Side-chain changes in a nanobody against a bacterial 2Fe-2S ferredoxin-type protein

The target was a bacterial 2Fe-2S ferredoxin-type domain-containing protein, possibly one domain of it: MAERHVRPPHAPEGVTGSGPMISFARSGLVVRWSSTFASLLELAEACDVPARWSCRTGVCHNCETAIIAGDVSYQPDPIEQPAEGNVLLCCCHPTSDAVLDL

The starting nanobody was: EVQLVESGGGLVQPGGSLTLSCAASGFTSSIIFMAWYRQAPGKKRELVAGINSKGKIIYMDSVKGRFTISRDNAKNSVYLQMNSLRAEDTAVYYCAAIILLGPLRLYWGQGTLVTVSS

A model of the two together, with the target as the first chain:
């Protein structure tokens, strides 16, 4: 069976940001946040960083990811908060430099 | 100048053990995350284990239960105890640190080779 072509994690193409620095620790990648992304999930997708998701609205928690350092805020606020030390990638953006378990 | 110096790599038989060490120097800021990554020939670099300044630990699934990361904040050092080594653990192991020097920055060591072979 032929393998799909998958790019290793990389900086987002064509995006120049002035926001906080985001580390995807499992990928060994550090990139700058841009407000052109709606969420940390969209940034991860633009970087080809593997991330889980289903609903993209903060309901199902499939995008729940450990945050190693830093802070986020939500839009929309999740119905149920993620576990302590975790964030919901699909509906948050960084409010500081951050390190994610991705 | 920030420096990360790894040691402890070498040749070991399957089932054996090694301890990797890494010392960071050349800065006055806090290290917020220290980690070990590895890269085998033809493979992407992957996180092996990481530990933040508060002691929160993450491991890749394949090393859980076999590897133990620890940190000595006074020495700005991180250690990786590797037990029950397998041939697939053969790689160059890199120490890495995330340091808040204004913006968050990621620093890498030069790497230390671990070979698991009969």
């Amino acid at each position: 069976m032929a393998e799909r072509h998958v790019r290793p994690p990389h900086a987002p193409e064509g995006v120049t940001g002035s926001g906080p620095m985001i580390s995807f620790a499992r990928s060994g990648l550090v990139v700058r946040w841009s407000s052109t992304f709606a969420s940390l999930l969209e940034l991860a997708e633009a970087c080809d960083v593997p991330a889980r998701w289903s609903c993209r609205t903060g309901v199902c928690h499939n995008c729940e990811t450990a945050i190693i350092a830093g802070d986020v805020s939500y839009q929309p606020d999740p119905i149920e908060q993620p576990a302590e030390g975790n964030v919901l990638l699909c509906c948050c953006h960084p409010t500081s430099d951050a390190v994610l378990d991705l | 100048e920030v420096q990360l110096v790894e040691s402890g790599g070498g040749l070991v038989q399957p089932g054996g053990s090694l301890t990797l060490s890494c010392a960071a120097s050349g800065f006055t800021s806090s290290i917020i995350f220290m980690a070990w990554y590895r890269q085998a020939p033809g493979k992407k670099r992957e996180l092996v284990a990481g530990i933040n300044s508060k002691g929160k630990i993450i491991y890749m699934d394949s090393v859980k239960g076999r590897f133990t990361i620890s940190r000595d904040n006074a020495k700005n050092s991180v250690y990786l105890q590797m037990n029950s080594l397998r041939a697939e653990d053969t790689a160059v192991y890199y120490c890495a640190a995330i340091i808040l020097l204004g913006p968050l920055r990621l620093y890498w060591g030069q790497g230390t080779l671990v070979t698991v072979s009969s």

The site combined strand residues of the target (Gly28, Val30, Val99), a helical turn (Ala25, Arg26) and loops (Ile68, Gly85, Asp97, Asp101). The nanobody's CDR1 and CDR2 met Ile68, its CDR3 covered Val30, Asp97 and Val99, and its framework rested on Ala25, Arg26 and Gly28. Numbering is sequential along each chain and follows no antibody scheme.

All structures and binding outcomes described here were computed, not measured. Each trial was compared with its parent, the best design up to that point.

In trial 1, N52L/K56Y was predicted to bind more weakly and was dropped. In the parent's CDR2, Asn52 and Lys56 had hydrogen-bonded to the target backbone at Ile68 and Gly85, respectively. Losing those bonds may have mattered, but the variant could not be placed reliably, and neither change could be blamed alone.

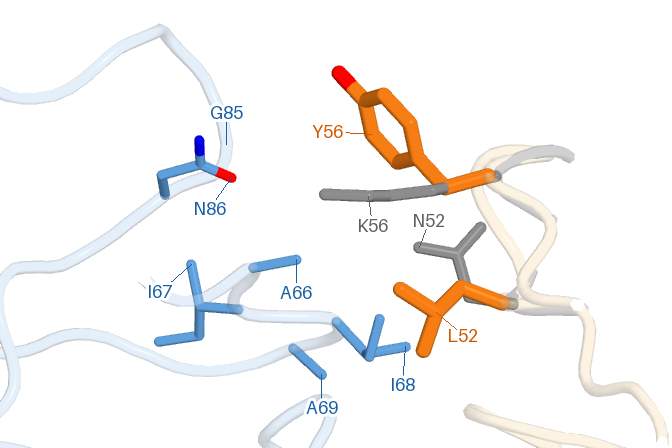
N52L/K56Y laid onto the parent's pose near target Ile68 and Gly85, with old side chains gray, new ones orange and target residues blue. These views use one predicted model apiece and draw its polar contacts as dashes; some don't hold up in repeat predictions, and the text doesn't count them.

Trial 2, I32L/R105E, weakened predicted binding and was set aside. The binder's Ile32 had only grazed target Ala69 and Val99, and its Arg105 had no lasting partner. The variant's position was uncertain, and these sparse contacts did not explain the loss.

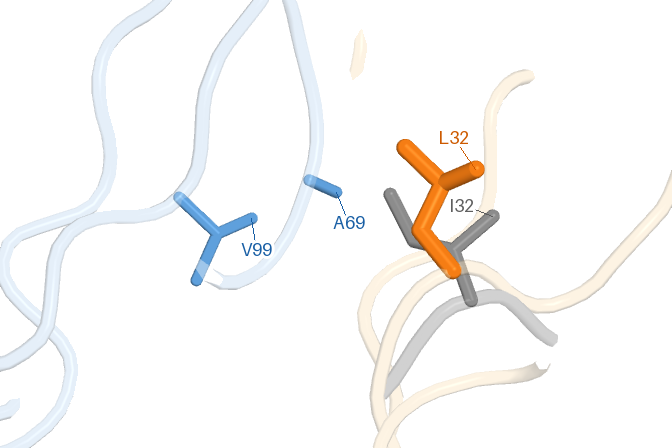
I32L beside target Ala69 and Val99.

With L106Q, in trial 3, the nanobody was predicted to bind more tightly, and this variant became the parent. In CDR3, Gln106 lay against target Val30 as leucine had, and added a hydrogen bond to the backbone of target Gly28. The binder's Phe33 also gained contact with target Val99. A neutral polar side chain seemed to suit this spot, where target backbone lay within reach.

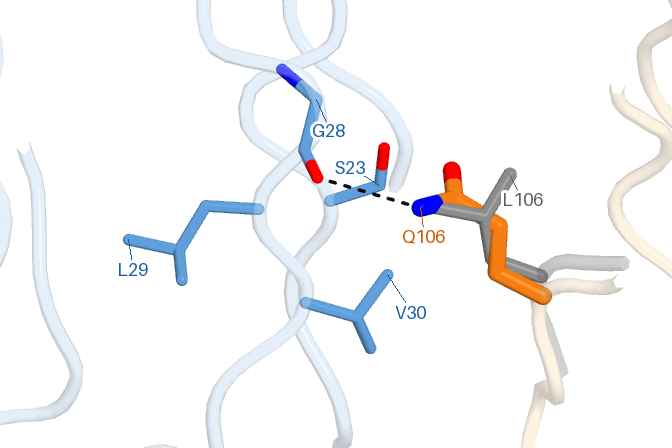
L106Q beside target Gly28 and Val30.

Trial 4 introduced I58R, which was predicted to bind far more weakly and was discarded. Ile58 of CDR2 had rested against target Asp101. Arginine might have paired with that acid, yet no dependable binding arrangement emerged. Perhaps the space required a shorter side chain, whatever the charge nearby.

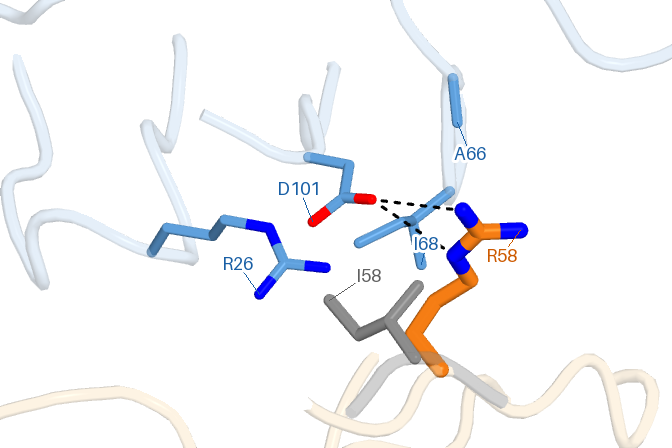
I58R among target Arg26, Ile68 and Asp101.

K56W, in trial 5, gave much weaker predicted binding and was not kept. In this parent, Lys56 hydrogen-bonded to the target backbone at Ile67 and Gly85. The variant had no trustworthy placement, but a rigid indole probably could not reach into that loop as a flexible amine had.

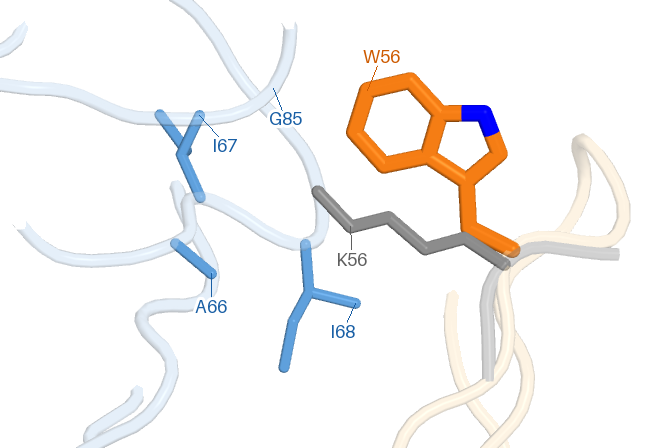
K56W beside target Ile67 and Gly85.

In trial 6, Q106R was predicted to bind far more weakly, so glutamine stayed. The parent's amide had bonded to target Gly28 beside Val30, whereas the arginine variant could not be positioned with confidence. Extra length or positive charge was a plausible cause.

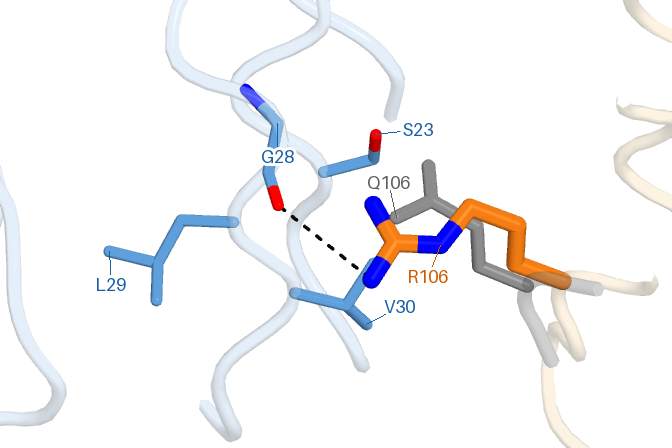
Q106R near target Ser23, Gly28 and Val30.

Trial 7, L104Q, greatly weakened modelled binding and was rejected. The binder's Leu104 had touched target Val30 and Asp97 and made a backbone hydrogen bond to the latter, while Gln104 held no stable contact. The rest of CDR3 changed partners: Ile98 left target Val99 and Gln106 lost its bond to target Gly28, while Leu100 met target Asp97 and Arg105 met target Met21, close to the like charge of target Arg32. A hydrophobic residue at 104 apparently anchored the loop.

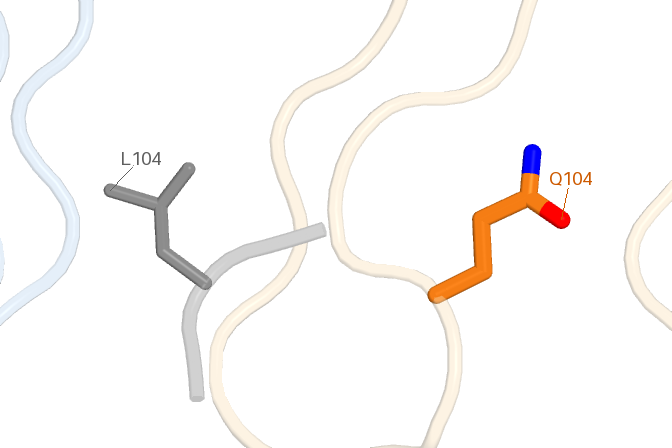
L104Q, with the parent laid onto the variant's pose.

The pair F33V/Y59W, in trial 8, was predicted to bind much more weakly and went no further. The binder's Phe33 had spanned target Ala25, Ile68 and Val99, and its Tyr59 had bonded through the backbone to target Arg26. Valine may have left a gap, but the complex was too uncertain to read, and this trial did not separate the changes.

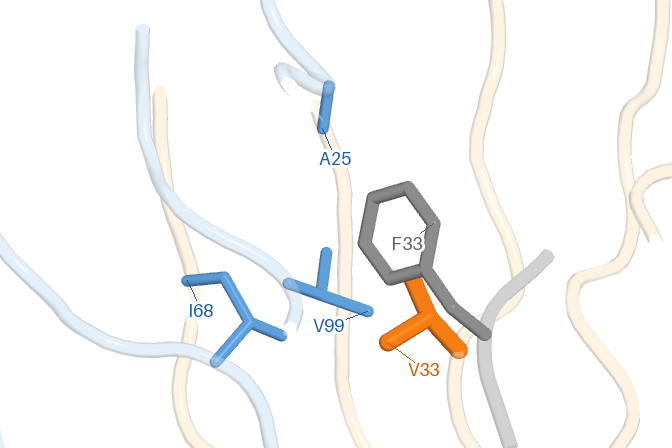
F33V with target Ala25, Ile68 and Val99.

In trial 9, I58K was predicted to bind far more weakly, leaving the parent unchanged. No reliable model showed what replaced the contact between isoleucine and target Asp101. Lysine had now fared like arginine, suggesting that long, positive side chains fitted this position poorly.

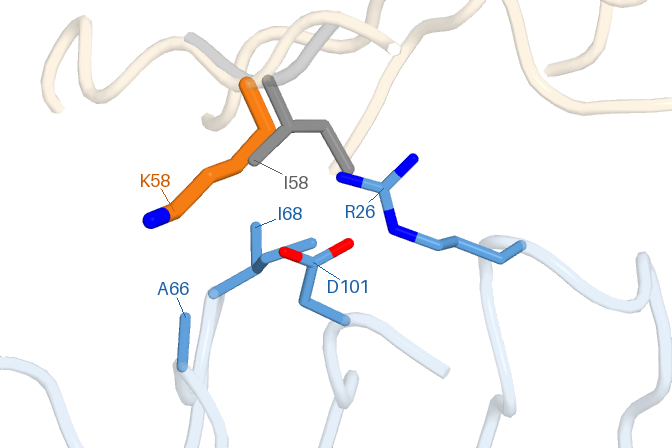
I58K among target Arg26, Ile68 and Asp101.

Trial 10, L100Y, left predicted binding about the same and was not adopted. Leucine and tyrosine alike only brushed target Asp97, so this CDR3 side chain probably contributed little.

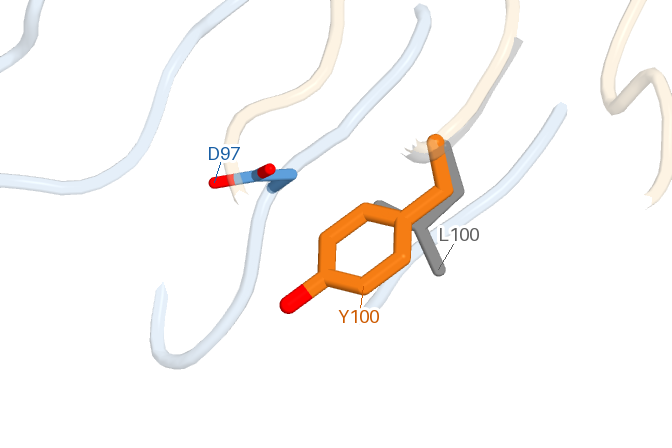
L100Y near target Asp97.

P103E, in trial 11, was predicted to bind more tightly and was carried forward. Pro103 of CDR3 had scarcely reached target Met21 and Asp97. Glu103 lay against Met21 and formed a salt bridge with target Arg32. Charge pairing likely helped, although removing proline may also have relaxed the loop.

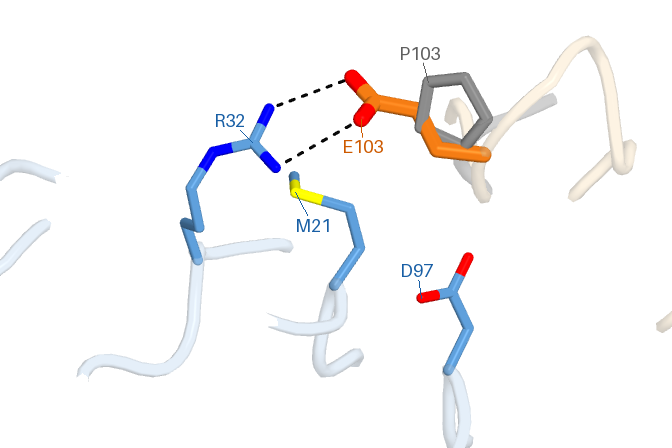
P103E with target Met21, Arg32 and Asp97.

Trial 12 made F33V alone, and the variant was predicted to bind far more weakly, so phenylalanine remained. Valine still touched target Val99 but no longer covered Ala25 or Ile68, and the binder's Gln106 lost its bond to target Gly28. The aromatic ring appeared to bridge a hydrophobic patch too wide for valine.

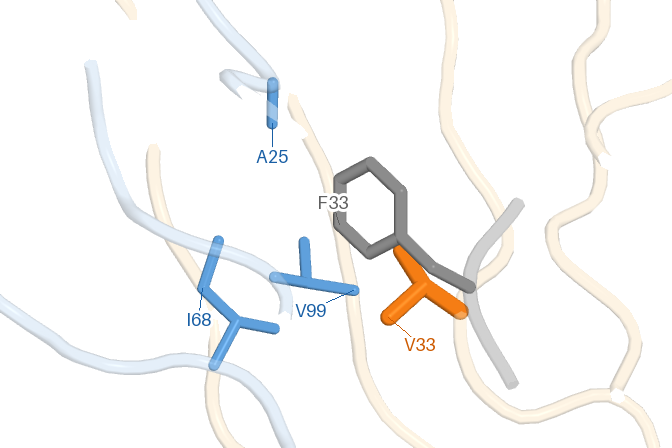
F33V facing target Ala25, Ile68 and Val99.

In trial 13, I98L/L104M tightened predicted binding and became the parent. The binder's Leu98 met target Val99 just as isoleucine had. Its Met104 retained the packing and backbone hydrogen bond with target Asp97 and also reached target Met21, Ile22, Ser23 and Val99. Methionine, flexible yet hydrophobic, may have followed the strand surface better, but neither change was tested alone.

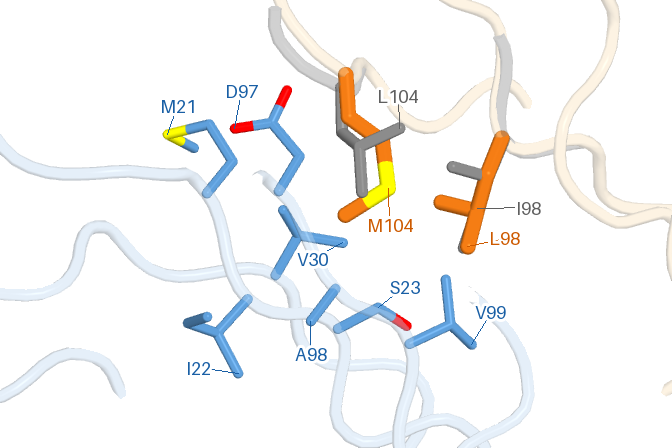
I98L/L104M against target Met21, Ile22, Ser23, Asp97 and Val99.

N52F, in trial 14, was predicted to bind much more weakly and was dropped. Phenylalanine touched target Ile68 and Val99 but gave up asparagine's hydrogen bond to the Ile68 backbone. The binder's Phe33 lost those same two residues, and its Lys56 lost the bond to target Ile67. The new ring seemed to compete for a surface that was already well covered.

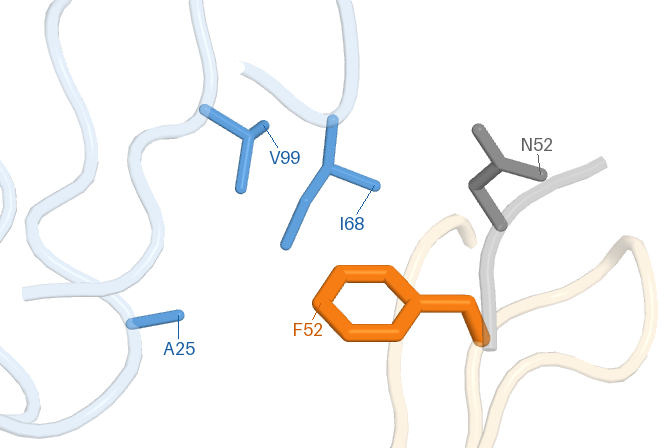
N52F beside target Ala25, Ile68 and Val99.

Trial 15, Q106S, made no appreciable difference to predicted binding, and the parent was retained. Serine lacked the bond to target Gly28 and only skimmed Val30. Meanwhile the binder's framework gained hydrogen bonds from Arg45 and Leu47 to the target backbone at Ser27 and Arg26, and its Trp108 settled on Gly28. These contacts may have compensated, making glutamine's bond dispensable.

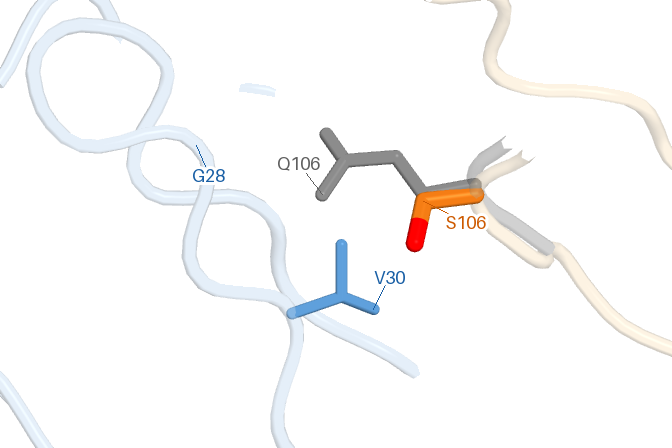
Q106S beside target Gly28 and Val30.

With T28I, in trial 16, predicted binding was essentially unchanged, and the change was not kept. Neither side chain at this CDR1 position made persistent contact with the target.

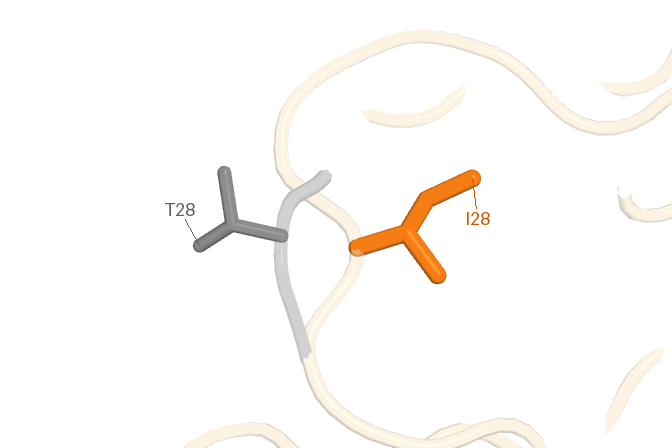
T28I in the nanobody.

In trial 17, N52P/L98F was predicted to bind far more weakly and was discarded. The parent's Asn52 had bonded to the backbone of target Ile68, and its Leu98 had touched target Val99. Proline cannot donate a hydrogen bond, and phenylalanine may have been too bulky, but without a credible placement or single changes the cause remained open.

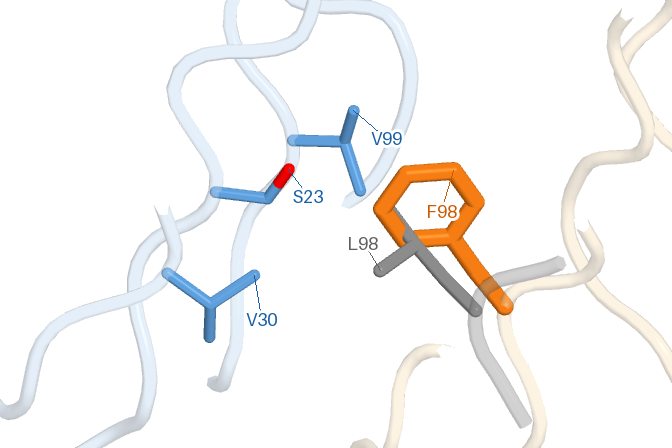
L98F near target Ser23, Val30 and Val99.

The best design overall came from trial 13 and carried I98L/P103E/L104M/L106Q. It was predicted to bind far more tightly than the starting nanobody, with moderate confidence in the modelled interface. Its sequence was: EVQLVESGGGLVQPGGSLTLSCAASGFTSSIIFMAWYRQAPGKKRELVAGINSKGKIIYMDSVKGRFTISRDNAKNSVYLQMNSLRAEDTAVYYCAALILLGEMRQYWGQGTLVTVSS

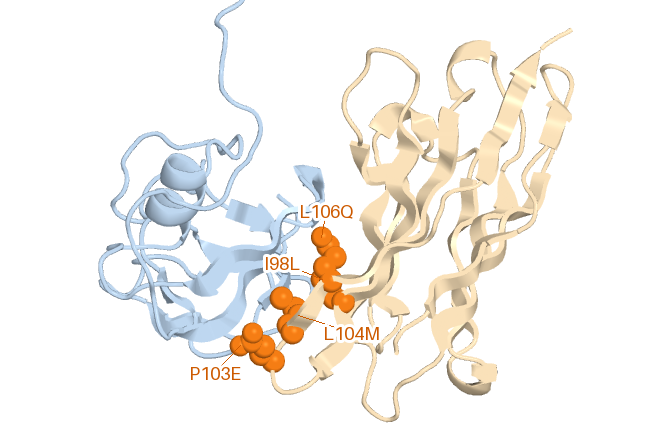
The whole final complex, with the target pale blue, the binder pale orange and the side chains of I98L/P103E/L104M/L106Q as orange spheres.

The predictions favored a binder that covered this target's hydrophobic patches while hydrogen-bonding to the backbone beside them. They preferred an aromatic ring at binder position 33 across target Ala25, Ile68 and Val99, with the polar Asn52 and Lys56 bonding to the target's loops and a compact hydrophobic residue at 58. The framework's Tyr37, Leu47 and Tyr59 held the target's helical turn, though none was changed alone. In CDR3, the favored combination was an aliphatic residue at 98, an acid at 103 facing target Arg32, a flexible hydrophobic side chain at 104 and a neutral polar one at 106. Binder positions 28 and 100 tolerated the changes tried. The predictions argued against shrinking 33, placing aromatic bulk at 52 or 56, making 104 polar, or putting long, positive side chains at 58 or 106.